A phenylalanine on one strand of *Lysinibacillus* gas vesicle protein U sits where a strand and a helix of an 85-residue minibinder meet their target.

Target sequence: MIENDVILESVISTIDKVDAFTMEITLNVKGIVITGALISRSTYLKGVASDFEGNGEIGNVFSDMFTKLIELKKEHTENADDKDKTVYGVHLKNAQIFDGESVHELGYWRGKLSSVDGFSFGKMEPR

Starting binder: GIYILELNGVRFKVDVDEIKEDDSLTFNTIIEFDGYELRLRITVDEYHKFSEEKIFYNFLKLLKAVFEYFLDIDSDSDFKIIEAN

Computed backbone of the complex, before any changes:
């Protein structure tokens, strides 16, 4: 039984390979509408690390830990079997959740690909 | 510009509007096929760090991922550019 949308999986896989690219997208995750710019996993981790760096000494420690994690995962992926290239996550920047007419800013967001019930290309705009 | 792209013998009309803002290059892309229209907004941050050839190649690669599902195909071929204006 296929749980993942094959279009979305293919686009995510390609974004992970081309790293510098983003694509505006809107997701339905368990009935919640989330909109933003689709980014690579690497860009997500770098963005989160950068946010922590700007939050004092504790933030800098977390930023350094995330940066090292990125490097370790990069080395592991280069030595892994092809089956380890399975896409699990969906990563957004400038993410927004729509709740009726309310909009909640999330910034960087990560979710499970298998939890996406549907999607459309493009960013949803508040009314 | 307008492009005619071919993948696995099938041709698509692609209208790409490039917008540069600060350090970002955005491709506002409209794809027409078989009476359908698909609109994509694709952005390359810090695009000056990449050659124009690499940006264009990766842009086409991303379009191919979108189109393979749209056409229900699995292709090892890249897009062939038929016409560009």

That residue is target F21, and binder I42, V44, N58 and F59 gather around it. The binder's fourth strand pairs with the backbone of target A20, T22 and E24, while its helix lies along the target helix running from V6 to I15.

All structures and outcomes here are computed predictions about the interface, not measurements. Residues belong to the binder unless marked as the target's. Each trial alters the current lead, the best design so far.

## Trial 1: T43H + Y69H

T43 pairs with the backbone of target T22, and helix residue Y69 rests on target V6 and I7. The variant is predicted to bind more loosely than the starting design. It cannot be placed reliably, so contacts offer no explanation.

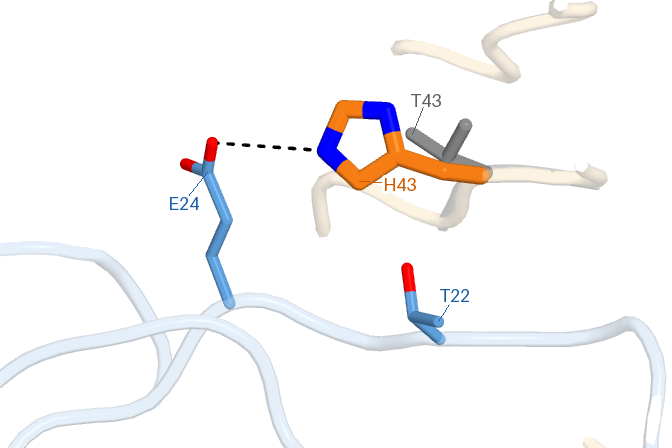
T43H near target T22 and E24, with the old side chain gray, the new one orange and target residues blue. Dashes in these pictures mark polar contacts in a single prediction; the text goes by what most predictions agree on, which may be fewer bonds.

## Trial 2: R41M + T43L

R41 makes a backbone hydrogen bond and a salt bridge with target E24, while T43 pairs with target T22. Carrying these replacements, the binder is expected to attach less firmly. Both swap polar side chains for hydrophobic ones, but the binding geometry is too uncertain to show a cause.

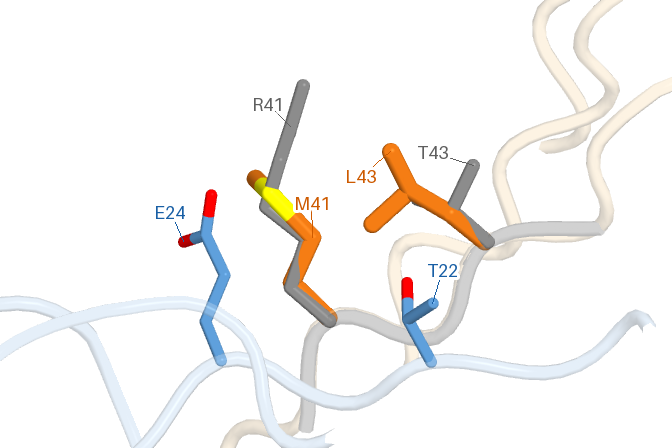
R41M + T43L beside target T22 and E24.

## Trial 3: A65F

On the helix, A65 scarcely reaches target S10 and T14. Predicted binding strength is higher with phenylalanine, and this variant becomes the current lead. F65 lies against target S10 and V11, probably filling space that alanine leaves empty. K61 also gains contact with target T14 and L62 with target F21, while L40 shifts from target F121 to M23.

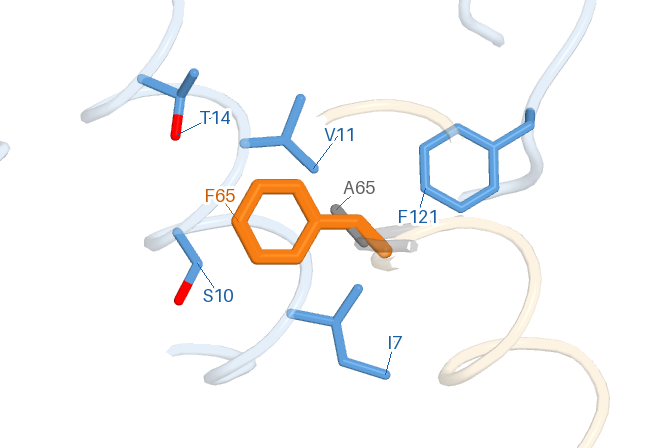
A65F among target I7, S10, V11, T14 and F121, with the old binder laid onto the new pose.

## Trial 4: R39K + H48Y + E68M

Strand residue R39 grazes target G122, loop residue H48 has no lasting contact, and helix residue E68 brushes target I7. The modelled interaction is stronger, and all three replacements carry forward. M68 now rests on target I7, K39 and Y48 gain nothing, and L62 loses target I15. Methionine plausibly suits isoleucine better than charged glutamate does, though its contribution is not isolated.

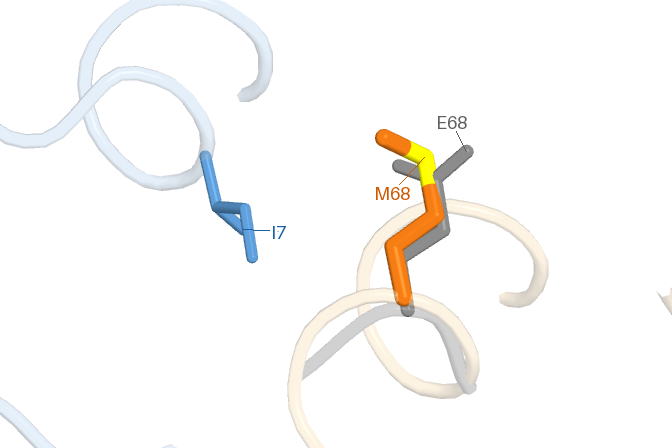
E68M beside target I7.

## Trial 5: F65M + D74G

F65 covers target S10 and V11, and loop residue D74 leans on target V6. Replacing both hurts predicted binding. M65 keeps the same partners, while G74 nearly loses target V6. Losing the broad ring, the loop contact or both may be responsible.

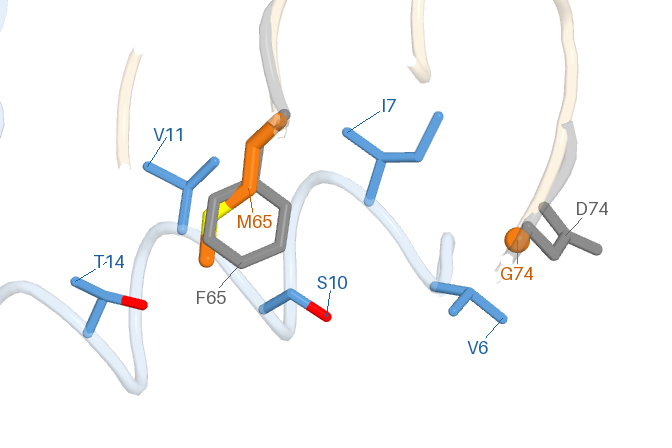
F65M + D74G with target V6, I7, S10, V11 and T14.

## Trial 6: R41E + I55R + K61N

R41 bridges to target E24, while on the helix I55 grazes target F21 and K61 meets target T14. Predicted binding is about on par with the current lead, which stays. E41 keeps the backbone pairing and adds a hydrogen bond to target E24 despite their like charges. N61 loosens its contact, but L40 gains target E24 and L62 regains target I15. The salt bridge may be dispensable, or these gains may offset its loss.

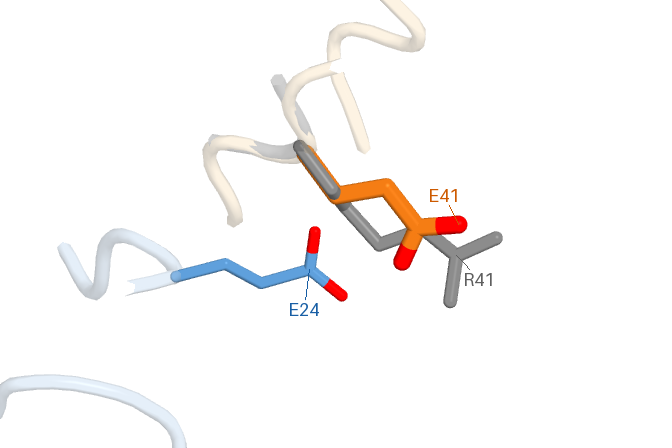
R41E beside target E24.

## Trial 7: R41V + L62M + D74P

R41 engages target E24, helix residue L62 nestles against target T14, F21 and M23, and D74 meets target V6. With these replacements, the binder is predicted to attach far less firmly. V41 keeps the backbone bond without the salt bridge, M62 trades target F21 for I15, and P74 makes no lasting contact. Any of these changes could contribute.

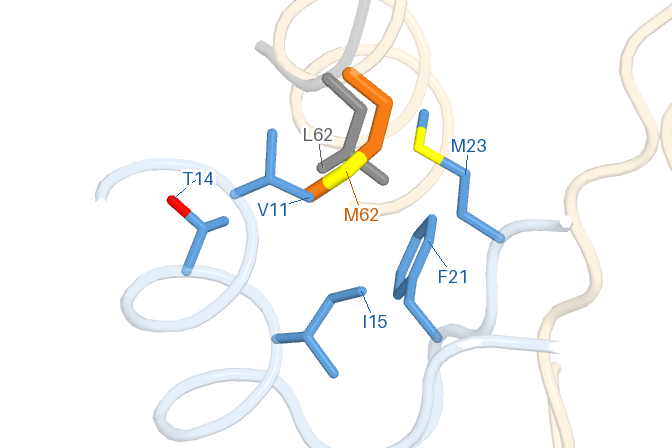
L62M among target V11, T14, I15, F21 and M23.

## Trial 8: F59H + F65L

In the current lead, helix residue F59 only skims target F21, while F65 covers target S10 and V11. Computed binding strength is lower for the variant. Both new residues keep the same partners, so contacts do not explain the decline. Leucine may fill less space, or histidine may suit hydrophobic surroundings poorly.

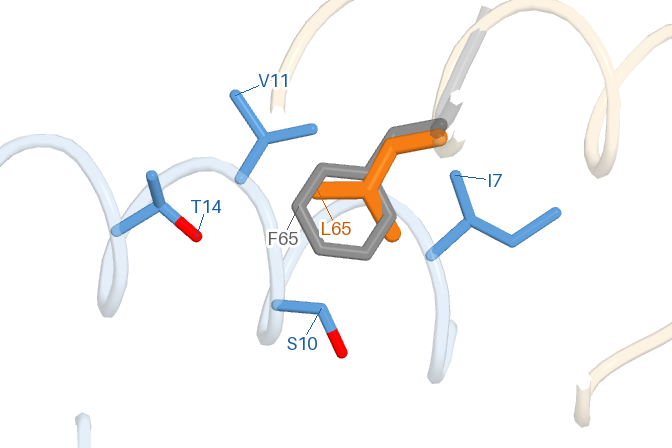
F65L with target I7, S10, V11 and T14.

## Trial 9: T43V + D45E + N58S

T43 and D45 pair with the backbone of target T22 and A20, and helix residue N58 touches target V18 and F21. The variant's predicted interaction is far weaker. Both backbone bonds persist, and E45 forms a salt bridge with target K93. However, the shorter S58 loses target V18, and K61 approaches the similarly charged target K17, changes that may outweigh the bridge.

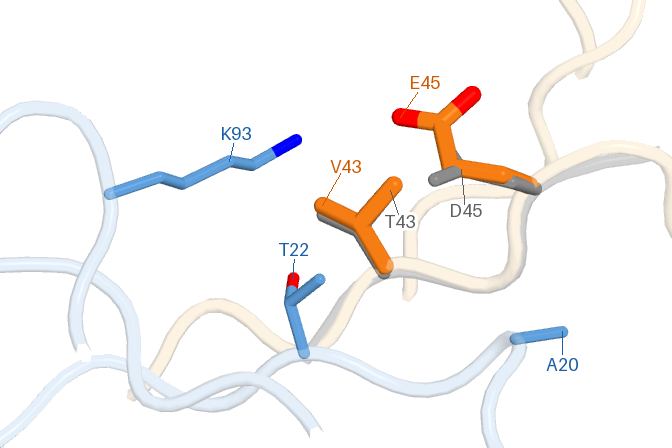
T43V + D45E with target A20, T22 and K93.

## Trial 10: I55W + L62M

I55 brushes target F21, and L62 sits against target T14, F21 and M23. This pair greatly hurts predicted binding. W55 settles onto target F21, but M62 again exchanges it for target I15, and Y69 loses a hydrogen bond to the backbone of target F119. Two large losses now share L62M, suggesting that leucine's branched shape matters, though neither tests it alone.

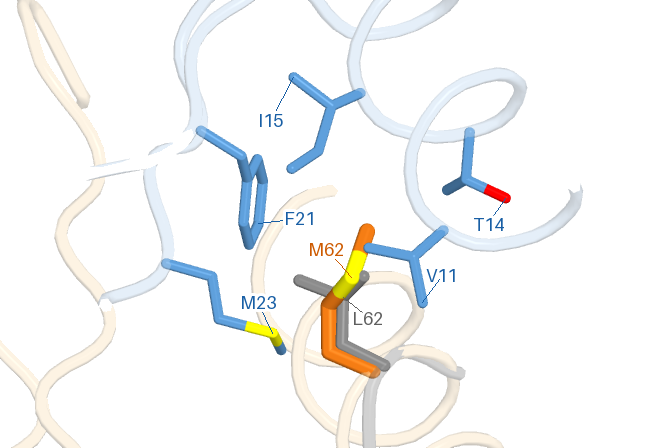
L62M with target V11, T14, I15, F21 and M23.

## Trial 11: F59D

F59 has only glancing contact with target F21. The aspartate variant is predicted to bind far more loosely, and no dependable arrangement of the complex emerges. The ring may support the binder's own hydrophobic core, where a charge would be costly.

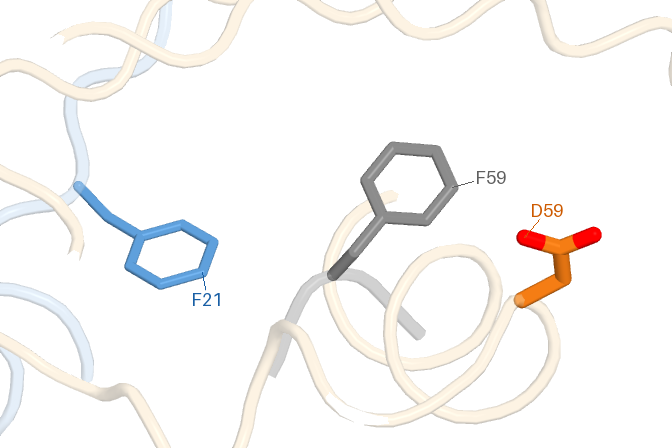
F59D near target F21, with the variant laid onto the earlier design's pose.

## Trial 12: I73W

Loop residue I73 just reaches target I7. Carrying tryptophan, the binder is expected to attach less firmly. W73 makes the same marginal contact, so its bulk adds no packing, and the cause of the decline is unclear.

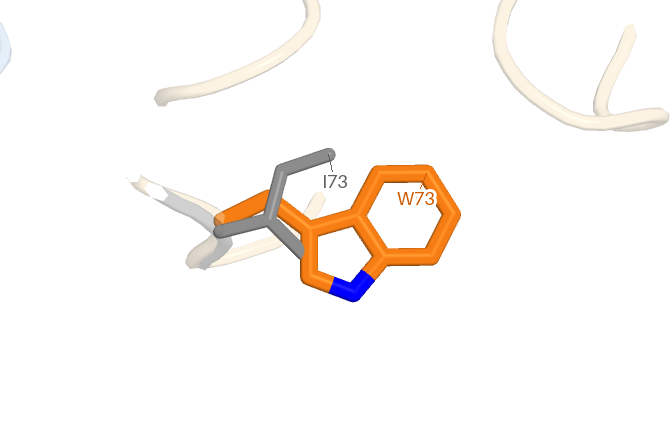
I73W, with no target residue close enough to draw.

## Trial 13: N58F + V66W

N58 touches target V18 and F21, and V66, farther along the helix, meets target F121. Predicted binding strength falls far below the current lead's. The variant's placement is uncertain, but large rings may crowd positions where smaller side chains already reach the target.

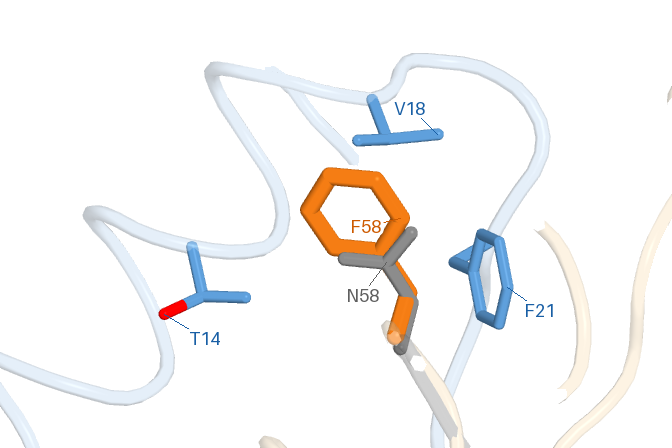
N58F near target T14, V18 and F21.

## Trial 14: L40T + N58S

Strand residue L40 rests on target M23, and N58 on target V18 and F21. The modelled interaction is weaker. T40 merely skims target M23, E24 and G122, S58 again loses target V18, and Y69 loses its bond to target F119. The shorter side chains probably leave gaps.

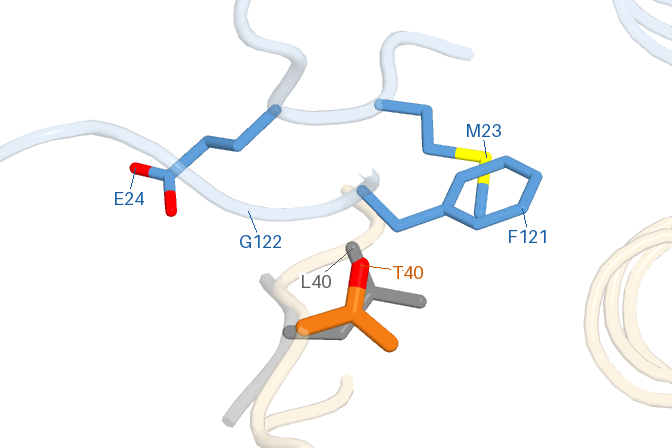
L40T with target M23, E24, F121 and G122.

## Trial 15: L38I + F65N

Strand residue L38 lies against target F121, and F65 against target S10 and V11. Together the replacements sharply reduce predicted binding. I38 loses its contact, and K61 nears the positive target K17. N65 touches target V11 and hydrogen-bonds to target S10, apparently too little to repay the lost hydrophobic surface.

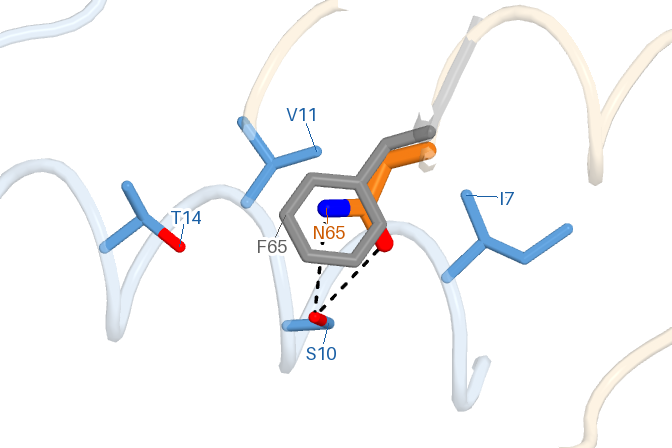
F65N with target I7, S10, V11 and T14.

## Trial 16: D15T + F50L

D15, on the second strand, has no lasting target contact, while loop residue F50 rests on target A20. The variant is predicted to bind more tightly and becomes the current lead. T15 gains no contact and L50 only grazes target V18, A20 and F21, so the contacts leave this improvement unexplained.

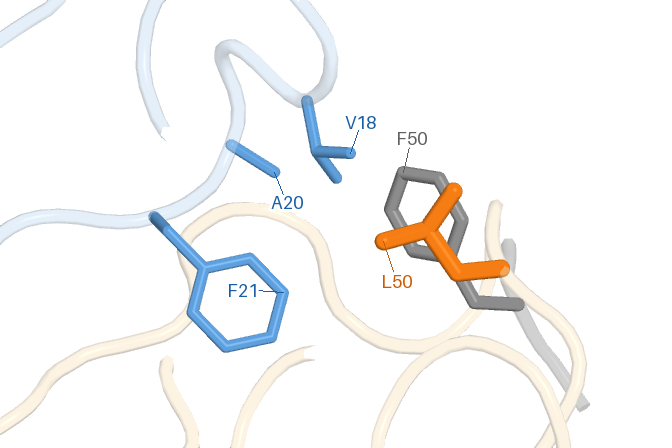
F50L near target V18, A20 and F21.

## The resulting design

The best design carries D15T + R39K + H48Y + F50L + A65F + E68M. It is predicted to bind far better than the start, with a confidently modelled interface.

Final binder: GIYILELNGVRFKVTVDEIKEDDSLTFNTIIEFDGYELKLRITVDEYYKLSEEKIFYNFLKLLKFVFMYFLDIDSDSDFKIIEAN

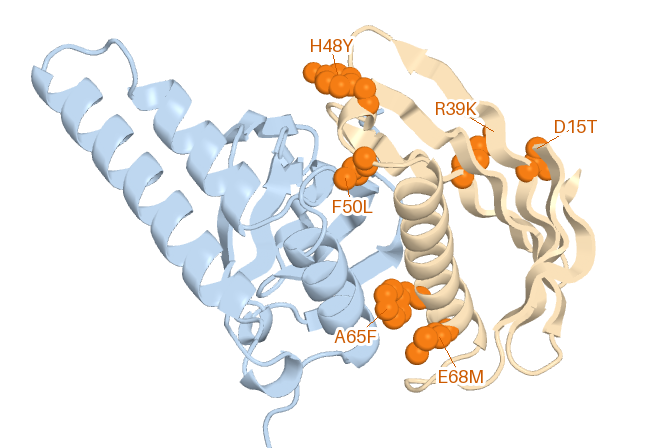
The whole final complex, with the target pale blue, the binder pale orange and side chains that differ from the start as orange spheres.

## What this target wants

The predictions favor a strand whose backbone at positions 41, 43 and 45 pairs with target E24, T22 and A20. Hydrophobic L38, L40, I42 and V44 cover target F121, M23 and F21. R41 and D45 add salt bridges to target E24 and K93, although such bridges alone do not track the outcomes.

On the helix, the clearest preference is phenylalanine at 65, against target S10 and V11. Combined replacements also point to asparagine at 58 against target V18, leucine at 62 against target F21, and methionine at 68 against target I7. V66 and Y69 cover target F121, and D74 reaches target V6 from the following loop.

The predictions disfavor aspartate at 59 and tryptophan at 73. With less certainty, they argue against replacing T43, shrinking 40, 58 or 65, putting methionine at 62, or adding large rings at 58 and 66.